Q: How does an antibody grip a surface where greasy side chains sit among acidic and basic ones, across both helices and strands? That is the problem posed by a DUF1330 domain-containing protein from Actinomycetes.

The target is: MTVQTVQLCVLLWARPGAAEALVAYEDKVLALLGEHGGRLVQRARADGADGRPDEIQLIEFASQEGYEGYMADPRRTALAGERDAAIARTDLYPVELAK

The starting antibody Fv is: VH: QVQLVQSGAEVKKPGASVKVSCKAFGYTFIAYYIHWVRQAPGQGLEWVGWIDPMTGETRYAQKFQGRVTMTRDTSISTAYMELSRLRSDDTAVYYCARGNYALRLALDSWGQGTMVTVSS VL: DIQMTQSPSSVSASVGDRVTIACQASQYINNRLNWYQQRPGKAPQLLIYKASNLYSGVPSRFSGSGSGTDFTLTINSLQPEDFATYYCQQVYSIPSTFGGGTKLEIK

Here is the predicted structure of the unmutated complex.
């Protein structure tokens, strides 16, 4: 039986004037990934032009349980106020990462 | 234990609205999609739509567009489906079910169903 | 929309038989096909995901195969508790759609 990975695309839009705050928040929460069997596959920073996101992330978790644990981590959830002040919109959806 | 508990049966007249709740237990609510699926008496399964509890994003089947609204309250781990301008052919059991990301959104836990009867 | 066609619509079989249920998509869906069992008066339960993967706790007599447009669910050595209606579901495109169901009756 093969454990099924969770592969995610995350698109992030900062609130006006909050691009640095977005990066700072994401630095903190992405540092938690490893404890939950997650890894940051790629992180791309952009300028948010023409309605495009300020940041794009590709993330993989070894299991759904790992992803669930990350989303429930008190260290992540305690930062909700910082998140709300920095991030206007998040799109998150499963993907299949190609070679 | 993973469980989705839905609100009780409803009897409505044509033209009314109904709002069904689905409370999640035993897992992290925002880590799974919530789908709504209905089943008319003696009939098959029909997908109504889904909500992503993390973002609030929704998608609805075209036949329900304009009549259905899916919402959630993450503070009480509860999803809602409201169907308006009810007709007799909306009589069905309405299920909520969670979509598992590792299983490519397969519906791995289902609520018990809520019977909605629309009659004059 | 992607139409899902199940066949047969019903089948009668004996305990111990091998039963095969077919599901056909109106267009390509890769392996994004799930199977569910629904016993009378109960909510559906997941059996198979991604066409061929057995969900945790499902007996090994159940198996799924196929990709693209043609899929099958097989029950080896049918048991009395397998009396139910079976549904396929595509999760490739929105709206997600279900097949019409196959009712399995046990003699």
């Amino acid at each position: 039986m093969t454990v099924q990975t969770v592969q995610l695309c995350v698109l992030l839009w900062a609130r006006p004037g909050a691009a640095e705050a977005l990066v700072a928040y994401e630095d903190k929460v992405l540092a938690l990934l490893g404890e939950h069997g997650g890894r940051l596959v790629q992180r791309a920073r952009a300028d948010g032009a023409d309605g495009r996101p300020d940041e794009i992330q590709l993330i993989e978790f070894a299991s759904q349980e790992g992803y669930e644990g990350y989303m429930a981590d008190p260290r992540r959830t305690a930062l909700a106020g910082e998140r709300d002040a920095a991030i206007a919109r998040t799109d998150l959806y499963p993907v299949e990462l190609a070679k | 234990q993973v469980q989705l508990v839905q609100s009780g049966a409803e009897v409505k007249k044509p033209g009314a609205s109904v709002k069904v709740s689905c409370k999640a237990f035993g897992y992290t609510f925002i880590a799974y999609y919530i789908h709504w699926v209905r089943q008319a008496p003696g009939q098959g399964l029909e997908w109504v739509g889904w909500i992503d509890p993390m973002t609030g994003e929704t998608r609805y089947a075209q036949k329900f567009q304009g009549r259905v609204t899916m919402t959630r309250d993450t503070s009480i781990s509860t999803a809602y489906m409201e169907l308006s301008r009810l007709r007799s052919d909306d009589t069905a059991v309405y299920y909520c079910a969670r979509g598992n990301y590792a299983l490519r959104l397969a519906l791995d836990s289902w609520g018990q169903g809520t019977m909605v009867t629309v009659s004059s | 929309d992607i139409q899902m066609t199940q066949s047969p619509s019903s089948v009668s079989a004996s305990v111990g038989d091998r039963v095969t249920i077919a599901c056909q998509a109106s267009q390509y869906i890769n392996n994004r096909l799930n199977w569910y069992q629904q016993r009378p008066g109960k909510a559906p339960q997941l059996l198979i995901y991604k066409a061929s993967n057995l969900y945790s706790g499902v007996p090994s007599r159940f198996s799924g195969s196929g990709s693209g447009t043609d899929f099958t669910l097989t029950i080896n050595s049918l048991q009395p508790e397998d009396f139910a209606t079976y549904y396929c579901q595509q999760v490739y495109s929105i709206p997600s759609t279900f097949g019409g169901g196959t009712k399995l009756e046990i003699k």

A: It has to cover nonpolar patches while giving buried polar groups partners. All structures and outcomes here are computed predictions, not laboratory measurements. Binder residues are marked VH or VL and numbered sequentially along each chain.

Q: Does VH Y32T, in CDR-H1, bring about stronger binding than the starting design's?

A: No, predicted binding weakens sharply. VH Tyr32 rests against target Gln64 and Glu68 and hydrogen-bonds to the latter. Threonine is probably too short to do the same, though this candidate yields no reliable structure to inspect.

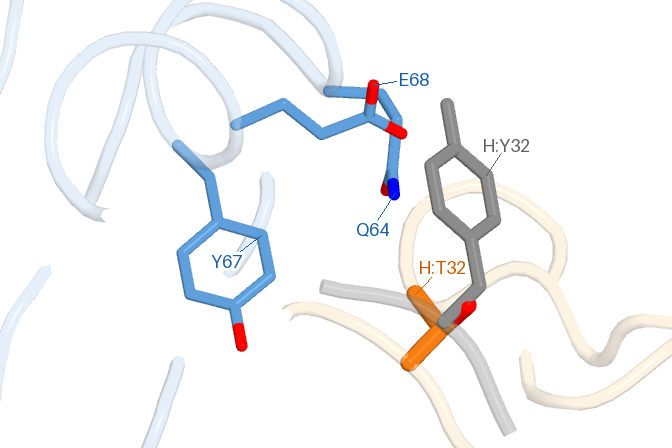
VH Y32T, with the old side chain gray, the new one orange, and target Gln64, Tyr67 and Glu68 blue. The close-ups each come from a single predicted structure, whose polar contacts are dashed; the discussion ignores those that don't recur across predictions.

Q: Can VH N100Y, in CDR-H3, out-bind the starting design?

A: No, it is predicted to fall far short. VH Asn100 lies against target Gln64, where a bulky ring may not fit. That is an inference, since the antibody's placement becomes uncertain.

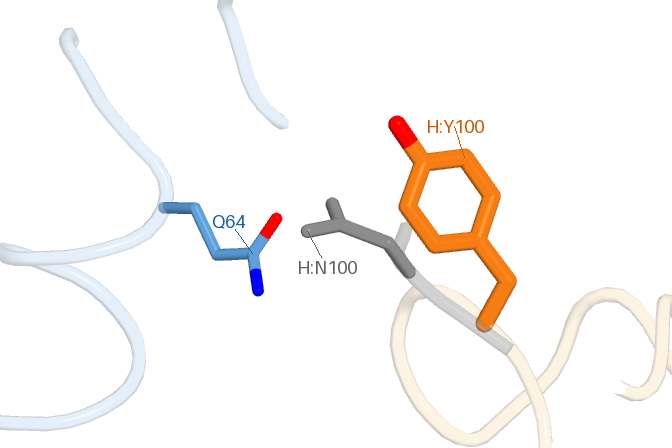
VH N100Y with target Gln64.

Q: Following VH M54I, in CDR-H2, how does binding compare?

A: It is predicted to be comparable, so the starting design stays. Both side chains touch target Met71, and exchanging one nonpolar group for another apparently adds nothing.

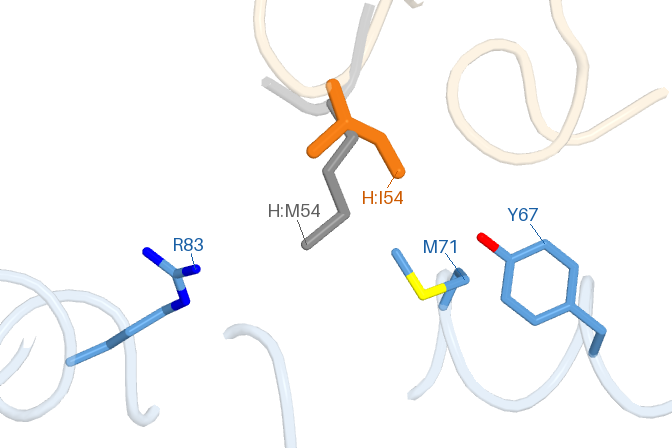
VH M54I with target Tyr67, Met71 and Arg83.

Q: Is VH M54D tolerated without loss of affinity?

A: Yes, and predicted affinity even improves greatly, making this the best design so far. Aspartate keeps the contact with target Met71, forms salt bridges to target Arg76 and Arg83, and adds a backbone hydrogen bond with Arg83. Charge pairing probably explains why it helps where isoleucine does not, although contacts also shift in CDR-H1 and CDR-H3.

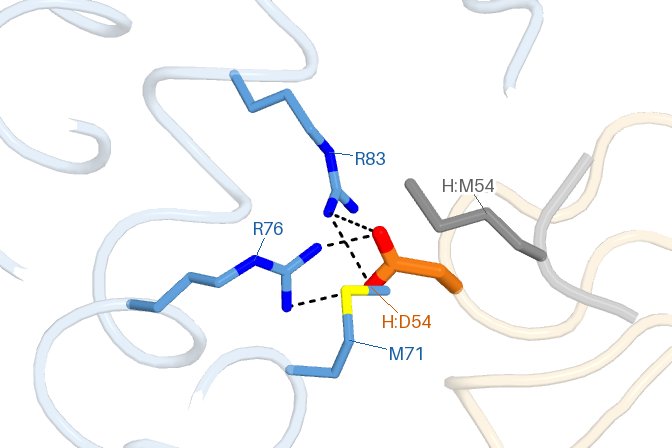
VH M54D with target Met71, Arg76 and Arg83.

Q: Does adding VH R104F, in CDR-H3, strengthen binding?

A: Yes, stronger binding is predicted, and the replacement is kept. VH Arg104 makes a salt bridge with target Glu96. Phenylalanine gives that up but lies along target Pro94, Val95 and Glu96, suggesting that covering this partly nonpolar stretch is worth more than the charge pair.

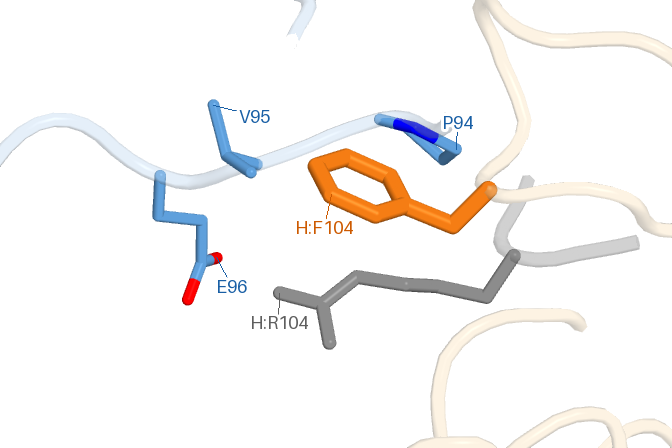
VH R104F with target Pro94, Val95 and Glu96.

Q: Can a candidate with the framework replacement VL Y49R out-bind the best design so far?

A: No, it ties in the predictions and is set aside. Either side chain hydrogen-bonds to target Gln4, and the added charge finds no acidic partner on the target.

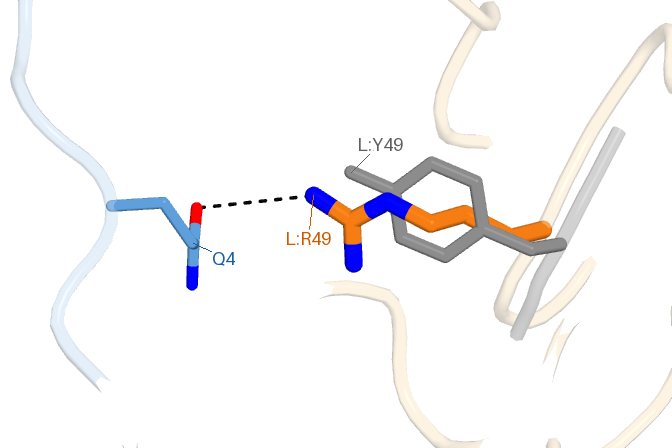
VL Y49R with target Gln4.

Q: Following VH E57F, in CDR-H2, how does the binder compare?

A: Modelled binding is similar, so glutamate stays. VH Glu57 touches target Arg89 and Thr90 and hydrogen-bonds to the Thr90 backbone, but sits near the like charge of target Asp91. Phenylalanine leans on target Ala88 and Arg89 instead. Losing both the repulsion and the hydrogen bond may leave an even trade.

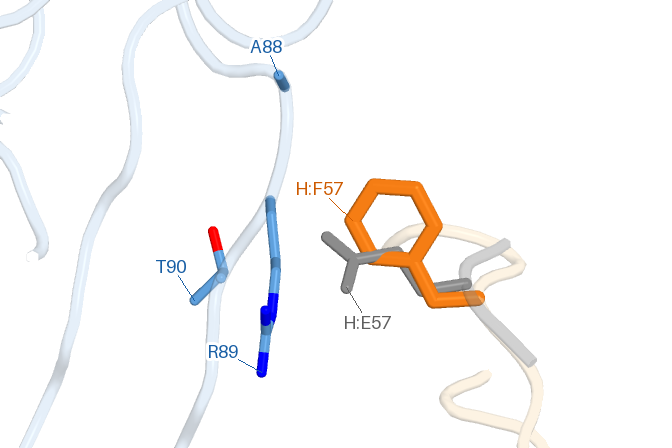
VH E57F with target Ala88, Arg89 and Thr90.

Q: Is VH A31L, in CDR-H1, tolerated without loss of affinity?

A: No, predicted affinity drops steeply. VH Ala31 nestles against target Tyr67, Glu68 and Met71, with a backbone hydrogen bond to Tyr67. Leucine plausibly crowds this helix, but there is no dependable bound structure to confirm it.

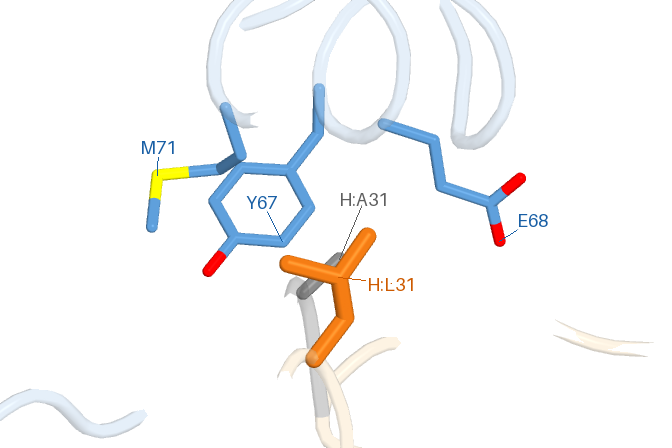
VH A31L with target Tyr67, Glu68 and Met71.

Q: Does VH Y33Q, in the same loop, bring about stronger binding?

A: Yes, computed binding strengthens, and the replacement is carried forward. VH Tyr33 only grazes target Thr90 and Leu92, and glutamine has no lasting target contact. Elsewhere, VH Asn100 gains a hydrogen bond to target Gln64, while VH Tyr32 loses contact with target Tyr67. The benefit may be indirect, as the position's own contacts do not explain it.

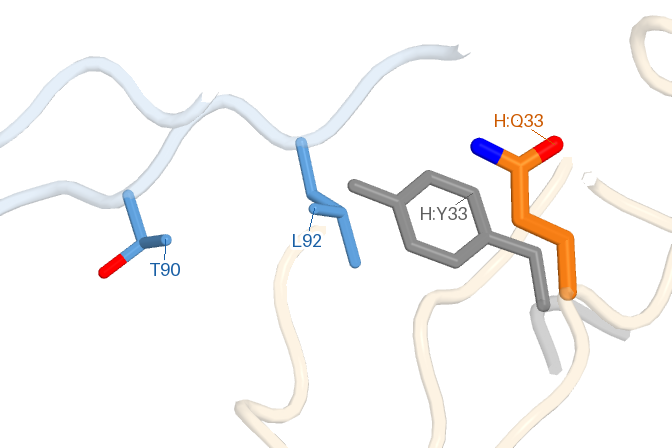
VH Y33Q with target Thr90 and Leu92.

Q: Can VL K50R, in CDR-L2, out-bind that design?

A: No, a tie is predicted, and lysine stays. Both residues form a salt bridge with target Glu96. Elsewhere, VH Glu57 loses its hold on target Arg89 and Thr90, and VH Arg59 its salt bridge to target Asp91, without evident net cost.

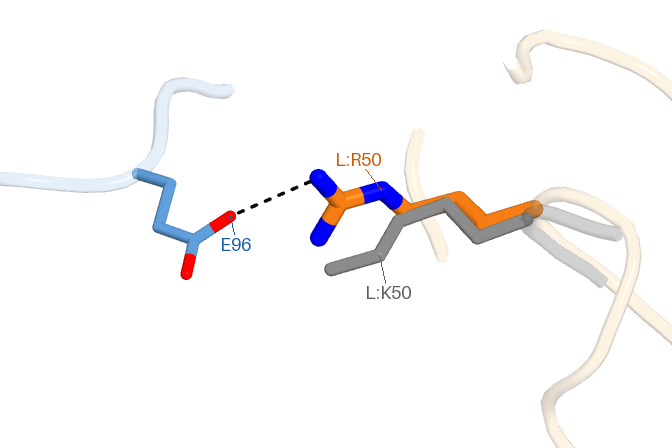
VL K50R with target Glu96.

Q: Following VH Y101W, in CDR-H3, how does the binder compare with the best design so far?

A: It is predicted to bind worse. Both rings contact target Leu8, Tyr67, Leu92, Tyr93 and Pro94, and tryptophan even adds a hydrogen bond to Tyr67. The larger ring may fit less comfortably. VH Glu57 loses contacts too, but it also does so in the VL K50R tie, so the cause is unclear.

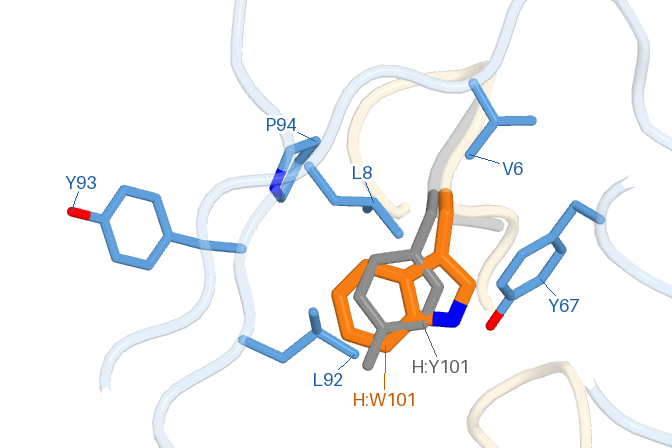
VH Y101W with target Leu8, Tyr67, Leu92, Tyr93 and Pro94.

Q: Is VH Y101F tolerated without loss of affinity?

A: Yes, expected affinity is about unchanged, and tyrosine is retained. Phenylalanine covers the same target residues, which suggests that the ring does the work and the hydroxyl is dispensable.

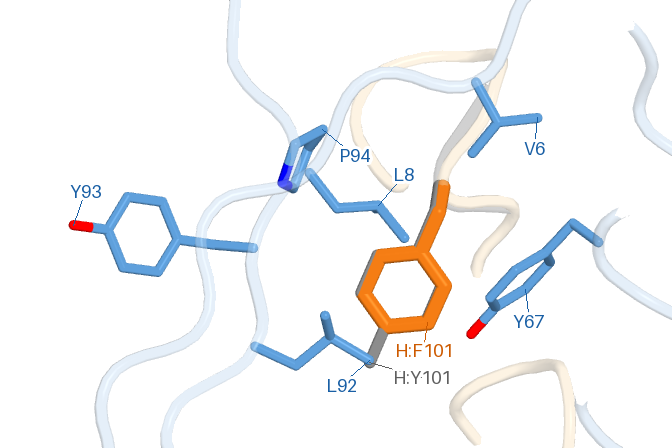
VH Y101F with target Leu8, Tyr67, Leu92, Tyr93 and Pro94.

Q: Does VH L103Y, also in CDR-H3, bring about stronger binding?

A: No, predicted binding matches the best design so far, which keeps its leucine. VH Leu103 merely brushes target Gln4. Tyrosine makes fuller contact, but VL Tyr49 loses its hydrogen bond to that same residue, perhaps cancelling any gain.

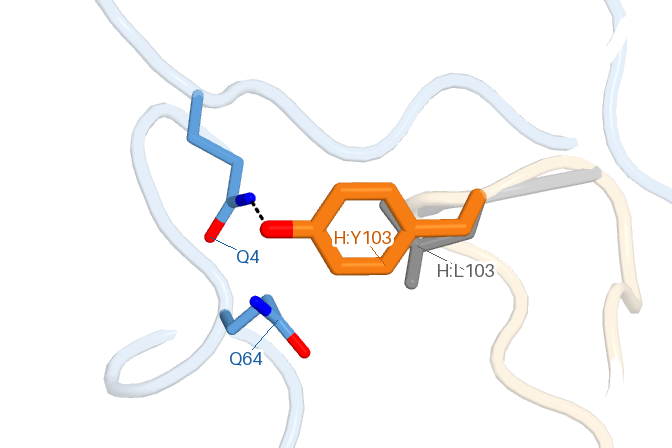
VH L103Y with target Gln4 and Gln64.

Q: Can the VH A31I candidate out-bind the best design so far?

A: No, its predicted binding falls short. Isoleucine preserves alanine's contacts, but nearby VH Thr28 loses its hydrogen bonds and packing with target Glu68. Extra bulk seems to displace the loop, which would fit the leucine result too.

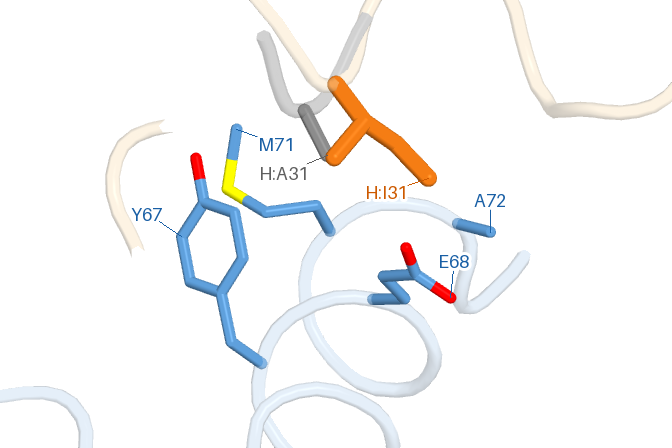
VH A31I with target Tyr67, Glu68, Met71 and Ala72.

Q: Following VH T28V, in CDR-H1, how does binding compare?

A: It is modelled as comparable, so threonine stays. The similarly shaped valine still touches target Glu68 and Ala72 and keeps the backbone hydrogen bond to Glu68. Only the hydroxyl's bond to that glutamate disappears, and it apparently matters little.

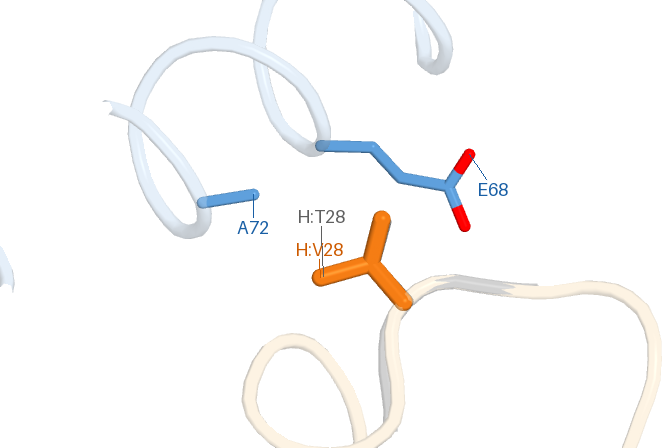
VH T28V with target Glu68 and Ala72.

Q: Which design ranks best overall?

A: The one combining VH M54D, R104F and Y33Q. It is predicted to bind far better than the starting design, with a confidently modelled interface.

Its sequence is: VH: QVQLVQSGAEVKKPGASVKVSCKAFGYTFIAYQIHWVRQAPGQGLEWVGWIDPDTGETRYAQKFQGRVTMTRDTSISTAYMELSRLRSDDTAVYYCARGNYALFLALDSWGQGTMVTVSS VL: DIQMTQSPSSVSASVGDRVTIACQASQYINNRLNWYQQRPGKAPQLLIYKASNLYSGVPSRFSGSGSGTDFTLTINSLQPEDFATYYCQQVYSIPSTFGGGTKLEIK

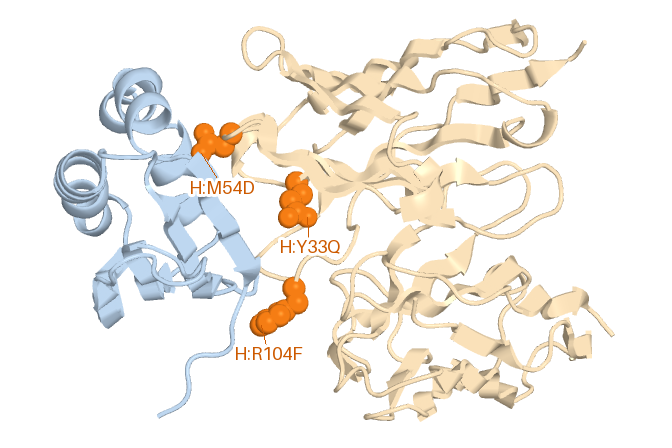
The final complex, with the target pale blue, the binder pale orange, and side chains that differ from the start as orange spheres.

Q: What does this target want from a binder?

A: The predictions favor an acidic side chain at VH 54, facing target Arg76 and Arg83, and phenylalanine at VH 104, along target Pro94 to Glu96. At VH 101, tyrosine or phenylalanine suits the nonpolar patch around target Leu8 and Leu92. Against the target helix bearing Gln64 and Glu68, they favor small VH Ala31, aromatic VH Tyr32 and compact, polar VH Asn100. Glutamine is preferred to tyrosine at VH 33, for uncertain reasons.

There is more freedom at VH 28, 57 and 103 and at VL 49 and 50, though only positive side chains are compared at VL 50. The predictions argue against adding bulk at VH 31, shrinking VH 32 to threonine, and placing tyrosine at VH 100 or tryptophan at VH 101.